Student: The target is a NadR/Ttd14 AAA domain-containing protein from Flammeovirga, possibly just one domain of it: MHNSQVKKILITGPESTGKSTVTQQLAEWYDTLWVNEYARDYLDQLQRPYNYKDLALIAQKQFQIQKINADLANDYLFCDTGLEVIKVWSEFKYQTCDPWIKDHLSLQAFDLVFLMDIDLPWEYDEYRETPSKEIRELLFNTYKKELTDIYGGYHIINGTLDERLKKIKEIINQA

The starting binder is a nanobody, numbered sequentially along its chain: QVQLQESGGGLVQPGGSLRLSCAASGTGFGFDEMGWYRQAPGKERELVASILFDRLTDYAESVEGRFTISRDNVKNTLYLQMNSLKPEDTAMYYCRDENSRSWGQGTQVTVSS

A model of the two together, with the target as the first chain:
């Protein structure tokens, strides 16, 4: 039985923006389920370099997990990335994207979309070495365009981890 | 587990060239984003060059136009071509896999007459 009362909340954006931490803490706060980024699990077990076809397999499984967890969630389902990340990934690396992925972008049916900003200071990292800021900015701007095209809009979330959680909770409560 | 092995450092005169290599092995995202960093004695480690997916590159201002980052995805090897070397380029050079935050052991580059 599909639970149409569950609101699907997307937490997306570039790497090193706290997406996974925020997603997990929100699910804990609302006593519900979350969906991790399946690519990490898939690629950790892969014993060869990934190729173009692997992206479609990852996307299919990610989508399946979203549907299963939505049927079991309480009020909200929090997703650490969605198919938009795989589309951007495919287009940057292979300059094309499997039509299945593109056809299923809107079928994810996210009710709220949060884009994690790249403003976290590198001093939070105990190693004090951060990746290229220019690449982070390019990815962030790419996501702004893609989230508009795919989902019709998004909320940018900045600040410390605690500030990000508070801002997201406020928006969820007013929706 | 990611393992990174740098090579190609050495002693070179000002104006010379060196090519650094970083052999990568292990599992994961296929080393999609990688970087070269350097650390001179008494200074903080700094990003020198980055590459994402063979396509998106970024360079520190101090090396732009002189250094070129590239990679060979068949060999899982990252390269740094260093031309027009200056004494201030003297440092230990490290490669890093940005996804796993893993470092290589470093290779020394010394530019002196």

Where does it sit?

Tutor: The nanobody's CDR2 lies against target helices bearing Trp89, Phe92, Lys93, Ile135 and Leu139, while CDR1 reaches the target's Arg40, Leu43 and Tyr50. All structures and changes in binding here are computed, not measured. Substitutions are always in the nanobody, and the partners we name are the target's. Each design is compared with the baseline, the best so far.

Student: Take E33L/L52I/L56V. Glu33 forms a salt bridge with Arg136, Leu52 rests on Ile135 and Leu139, and Leu56 on Phe92. What happens?

Tutor: It scores far below the start, and no reliable pose emerges. The lost charge pair or the stiffer, beta-branched CDR2 side chains could be responsible.

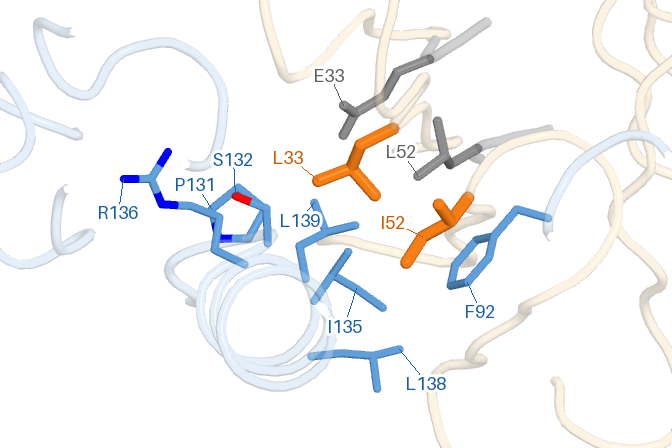
L52I and E33L near the target's Ile135, Arg136 and Leu139, with old side chains gray, new ones orange and target residues blue. Only one of the repeated predictions is pictured each time, with dashes for its possible hydrogen bonds; the description keeps to bonds found in a majority of the models.

Student: What about S50R/L52E/R55G? Ser50 grazes Ser132 and Ile135, Leu52 covers Ile135 and Leu139, and Arg55 hydrogen-bonds to the Phe92 backbone and lies against Gln95.

Tutor: This is predicted to weaken binding greatly, leaving the placement uncertain. A charge against hydrophobic side chains is probably costly, and glycine cannot replace arginine's reach.

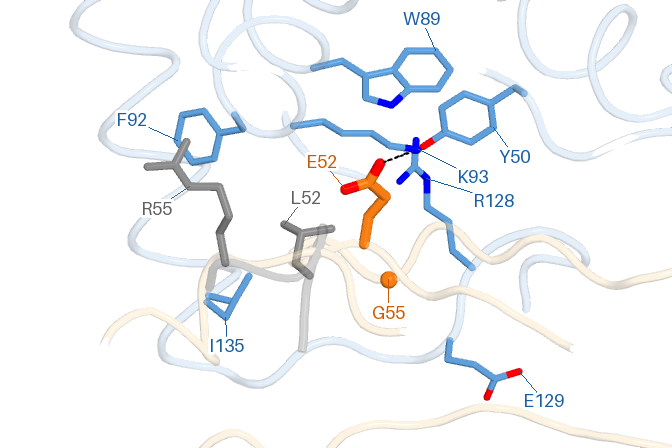
L52E and R55G near the target's Phe92, Lys93 and Ile135.

Student: F29W/E33D/L52M changes the same Glu33 and Leu52, plus CDR1's Phe29, which touches Ala39, Arg40, Leu43 and Trp89.

Tutor: It is far inferior by the score, without a dependable pose. Each substitution keeps its chemical class, so size and shape may matter here.

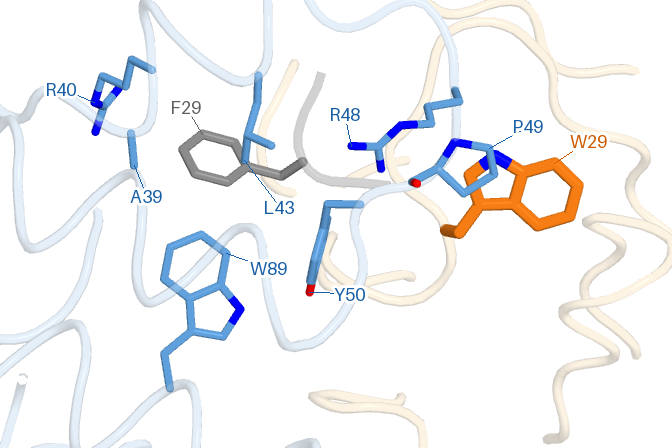
F29W, overlaid on the earlier pose, near the target's Arg40, Leu43 and Trp89.

Student: And D54E/L56Y, in CDR2? Asp54 has no steady partner, and Leu56 leans on Phe92.

Tutor: That scores above the start and becomes the baseline. Tyr56 touches Leu138 as well as Phe92, while Glu54 finds no lasting contact. Wider hydrophobic coverage plausibly helps, though the substitutions aren't separated.

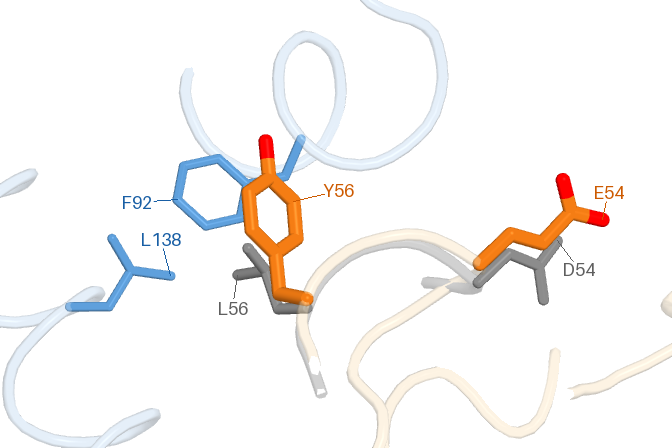
L56Y and D54E with the target's Phe92 and Leu138.

Student: Y56I/R96H/N99D replaces that tyrosine. In CDR3, Arg96 hydrogen-bonds to the Glu129 backbone, and Asn99 has no regular contact.

Tutor: It is predicted to strengthen binding, so all three carry forward. Ile56 keeps Phe92 and Leu138, suggesting that a ring is unnecessary. Neither His96 nor Asp99 holds a partner. Arg55 gains its bond to the Phe92 backbone and Asp58 meets Ile135, while Leu52 loses contact with Phe92. CDR2 may be seated better, but the cause is unclear.

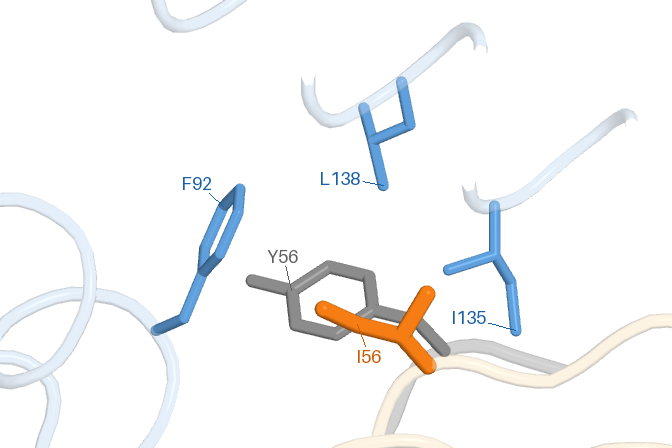
Y56I beside the target's Phe92, Ile135 and Leu138.

Student: How does S50K/F53Y/R101Q fare? Ser50 skims Ser132 and Ile135, Phe53 nestles against Trp89, Phe92 and Lys93, and CDR3's Arg101 brushes Tyr127.

Tutor: Far below the baseline. Lys50 presses on Ser132 and Ile135, Tyr53 keeps the old partners, and Gln101 has none. The nanobody's Asp32 gains a salt bridge with Lys93, but Glu33 loses its own with Arg136. Lysine may crowd the interface, or the added hydroxyl may suit aromatic surroundings poorly.

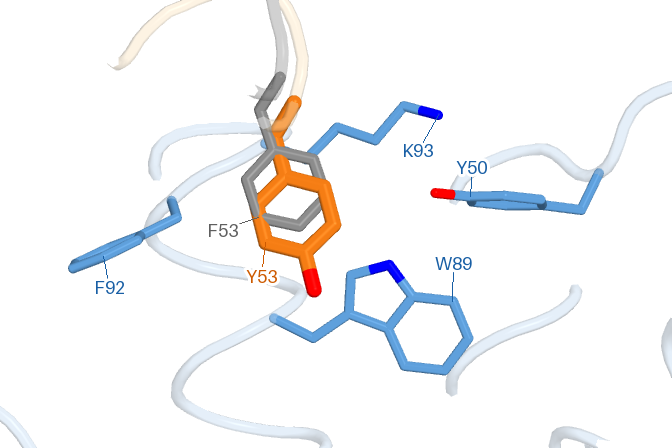
F53Y among the target's Trp89, Phe92 and Lys93.

Student: G28L/F53W/D58E also alters Phe53. Gly28 lightly touches Leu43, Asp44 and Leu46, while Asp58 hydrogen-bonds to Ser132 and contacts Glu134 and Ile135.

Tutor: Predicted binding weakens sharply despite new contacts. Leu28 lies on Arg40, Leu43 and Asp44, Trp53 adds Val88 and Leu139, and Glu58 bonds to the Glu134 backbone. But the pose shifts, separating the nanobody's Asp32 from Tyr50 and breaking Arg55's backbone bond. Perhaps the larger ring displaces the loop.

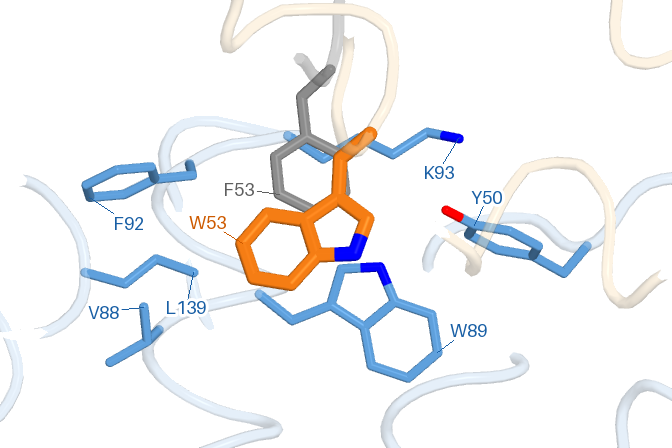
F53W with the target's Val88, Trp89, Phe92 and Leu139.

Student: What of T27H/L52N/I56L? CDR1's Thr27 just reaches Gln47, Leu52 sits on Ile135 and Leu139, and Ile56 on Phe92 and Leu138.

Tutor: By the score it is much inferior, with no trustworthy pose. Asparagine is near leucine in size, but its amide would probably lack hydrogen-bond partners on that patch.

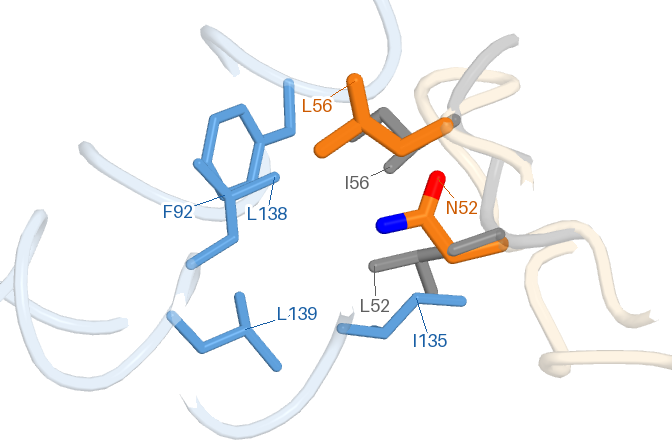
I56L and L52N, overlaid on the earlier pose, near the target's Phe92, Ile135, Leu138 and Leu139.

Student: E33I/S50A/L52R removes Glu33's bridge to Arg136, trims Ser50 beside Ser132, and replaces Leu52 over Ile135 and Leu139.

Tutor: It falls far below the baseline, and the complex is poorly defined. I suspect Arg52, which brings bulk and charge to a hydrophobic surface.

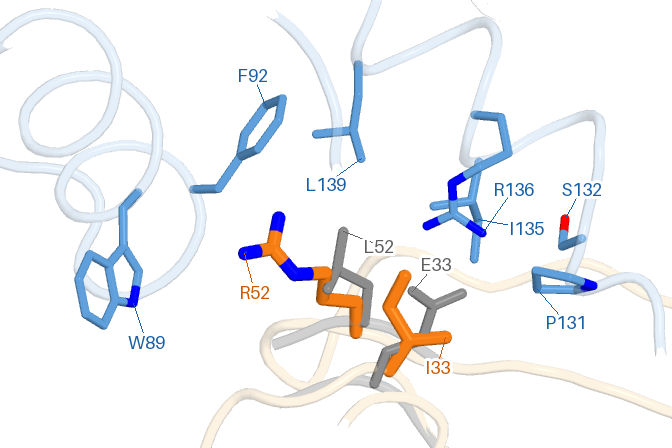
L52R and E33I, overlaid on the earlier pose, near the target's Ile135, Arg136 and Leu139.

Student: And G28P/L52D/R55L? Gly28 is at the edge of Leu43, Leu52 has the same partners, and Arg55 holds the Phe92 backbone and Gln95.

Tutor: A large weakening is predicted, with no convincing placement. Aspartate is costly to bury, a leucine side chain cannot make arginine's hydrogen bond, and proline may constrain CDR1.

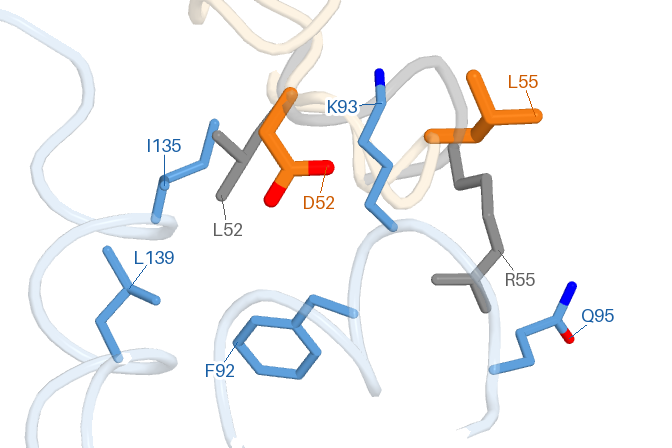
R55L and L52D, overlaid on the earlier pose, near the target's Phe92, Gln95 and Ile135.

Student: T27N/L52R/D58N changes Thr27 by Gln47, Leu52 on Ile135 and Leu139, and Asp58, which bonds to Ser132 but sits near the like-charged Glu134.

Tutor: This scores far lower and yields no reliable pose. Any relief of repulsion is apparently outweighed, and Arg52 is the substitution shared with the other design that carried it.

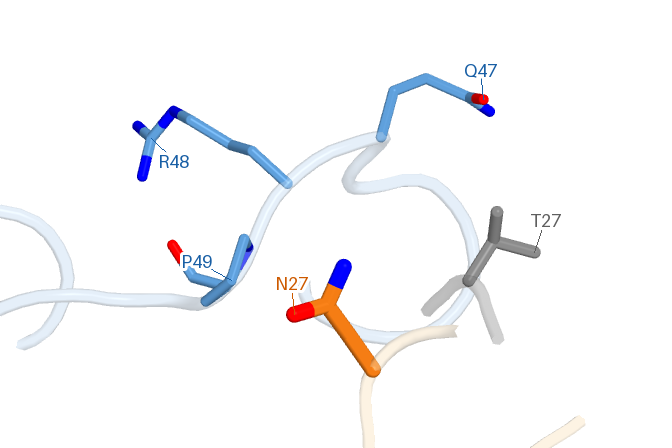
T27N, overlaid on the earlier pose, near the target's Gln47, Arg48 and Pro49.

Student: What about F29V/S50R/L52V? In this baseline Phe29 only grazes Leu43, Ser50 grazes Ser132 and Ile135, and Leu52 still covers Ile135 and Leu139.

Tutor: It is far inferior by the score, its position unresolved. Val52 may be too short to fill the space, and Arg50 too long for its own.

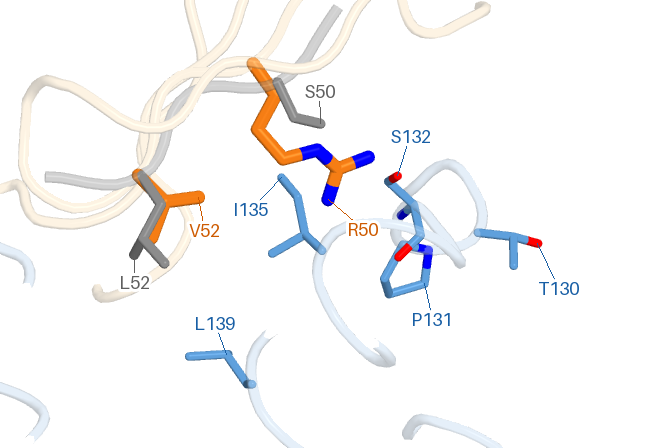
S50R and L52V near the target's Ser132, Ile135 and Leu139.

Student: G28L/E33I/D58E combines substitutions we have met. Gly28 borders Leu43, Glu33 pairs with Arg136, and Asp58 bonds to Ser132.

Tutor: It scores above the baseline and replaces it. Ile33 settles on Ser132 and Ile135. Glu58 gives up the Ser132 hydrogen bond but bonds to the backbone of Glu134 and Ile135, while Leu28 has no steady partner. The pose shifts: the nanobody's Phe29 gains Glu37, Ala39 and Arg40, its Asp32 leaves Tyr50, and its Leu47 leaves Ser132. Glutamate's reach to the start of a helix may help. Since G28L/D58E also accompanied F53W, the contrast suggests that Trp53 hurts, Ile33 helps, or both.

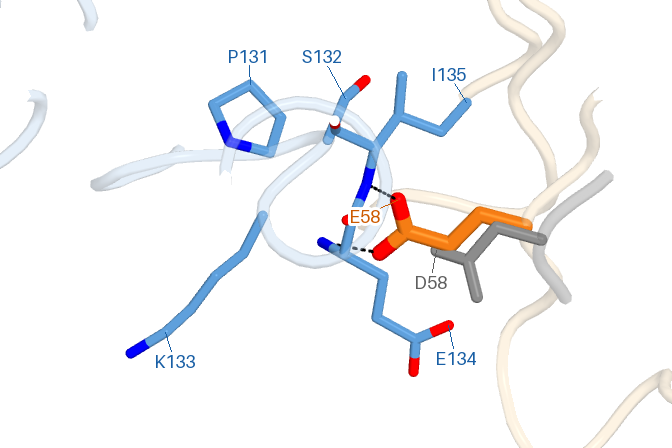
D58E beside the target's Ser132, Glu134 and Ile135.

Student: Consider F31P/L52G/I56L. CDR1's Phe31 sits against Val85, Val88, Trp89 and Leu139. Leu52 now touches Phe92 as well as Ile135 and Leu139, and Ile56 touches Phe92.

Tutor: Binding is predicted to weaken drastically, and no pose is dependable. Removing both the ring and the leucine probably hollows out the hydrophobic core of the interface.

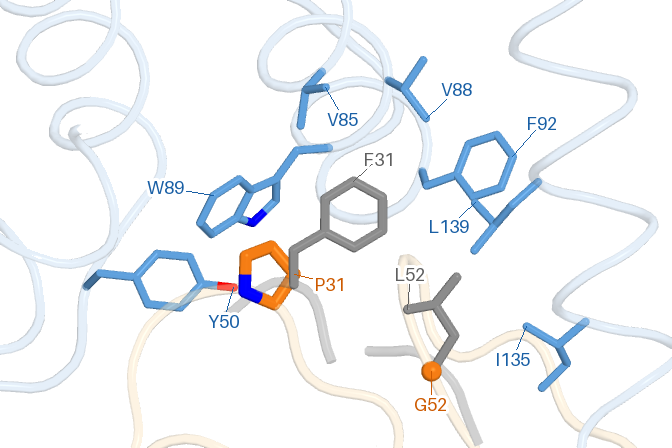
F31P and L52G, overlaid on the earlier pose, near the target's Val88, Trp89, Phe92 and Leu139.

Student: And F29Y/F53G/E98F? Phe29 spans Glu37, Ala39, Arg40, Leu43 and Trp89, Phe53 meets Trp89, Phe92 and Lys93, and CDR3's Glu98 hydrogen-bonds to Ser132.

Tutor: It scores far below the baseline, with uncertain docking. Losing the Phe53 ring seems the likeliest cause, though Phe98 also cannot make the side-chain hydrogen bond.

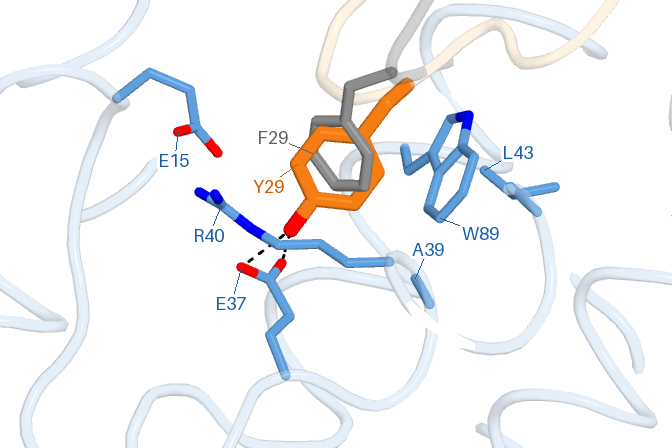
F29Y near the target's Glu37, Arg40, Leu43 and Trp89.

Student: In G30D/F31L, Gly30's backbone bonds to Tyr50, and Phe31 contacts Val85, Val88, Trp89 and Leu139.

Tutor: That is inferior by the score, though less severely. Asp30 bonds to Tyr50 and pairs with Lys93, and the nanobody's Asp32 pairs with Arg40. Leu31, however, retains only Trp89, while Leu52 loses Phe92 and Arg55 loses Gln95. The new salt bridges seemingly cannot repay the lost packing.

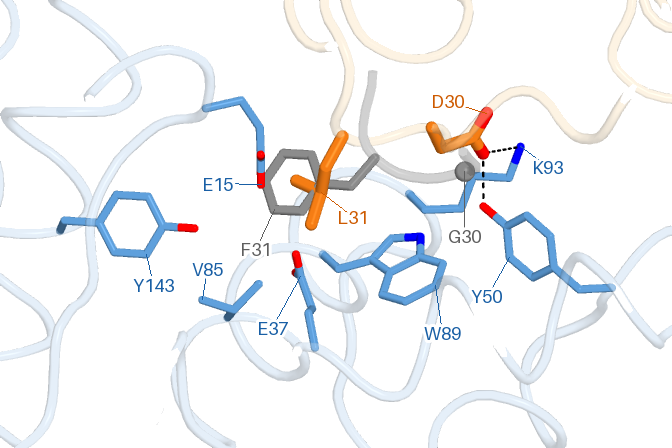
F31L and G30D near the target's Tyr50, Val85, Trp89 and Lys93.

Student: What about L52F/I56T/E58D? Leu52 covers Phe92, Ile135 and Leu139, Ile56 rests on Phe92, and Glu58 holds the backbone of Glu134 and Ile135.

Tutor: It is predicted to weaken binding greatly. Phe52 keeps leucine's partners, but Thr56 makes only glancing contact, and Asp58 loses the backbone bonds while staying near Glu134's charge. Ser50's bond to Ser132, Arg55's to Phe92 and Phe31's contact with Leu139 also disappear. The bigger ring may push the surfaces apart, or the shorter side chains may fail to reach.

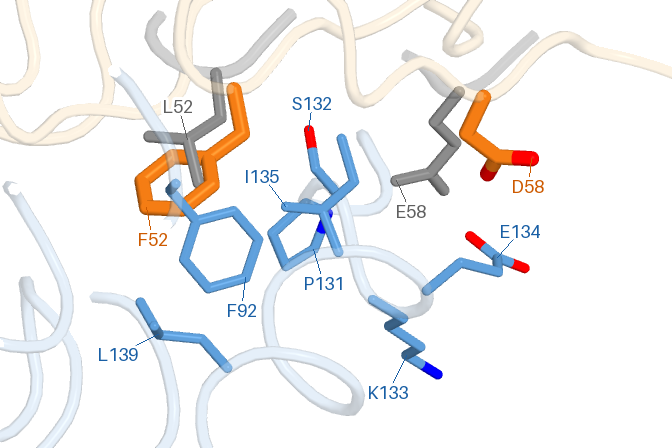
E58D and L52F near the target's Phe92, Glu134, Ile135 and Leu139.

Student: Which design is best overall?

Tutor: The one carrying G28L/E33I/D54E/L56I/D58E/R96H/N99D, which scores far above the start and has a confidently predicted interface: QVQLQESGGGLVQPGGSLRLSCAASGTLFGFDIMGWYRQAPGKERELVASILFERITEYAESVEGRFTISRDNVKNTLYLQMNSLKPEDTAMYYCHDEDSRSWGQGTQVTVSS

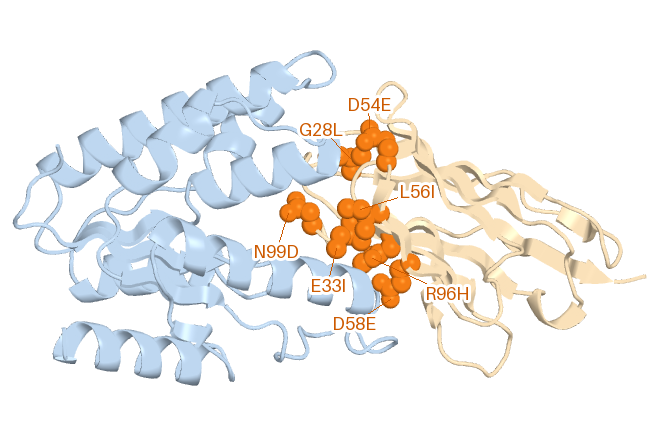
The final complex, with the target pale blue, the binder pale orange and side chains that differ from the start as orange spheres.

Student: So what does this target want from a binder?

Tutor: The predictions favor close hydrophobic packing on the target's Trp89, Phe92, Ile135 and Leu139, supplied by the nanobody's Phe31, Leu52 and Phe53, with Phe29, Ile33 and Ile56 around them. Every design replacing Leu52 or Phe53 scores far lower, although neither is ever changed alone.

At the rim, they favor long polar side chains: Arg55 reaching the Phe92 backbone, and Glu58 the backbone of Glu134 and Ile135. In the final model, Glu54 also pairs with Lys93 and Asp99 with Arg40, while Ser50 and Glu98 bond to Ser132.

The predictions argue against charged or polar groups at binder position 52, long basic side chains at 50, shrinking the ring at 31, altering the one at 53, and trading core packing for salt bridges.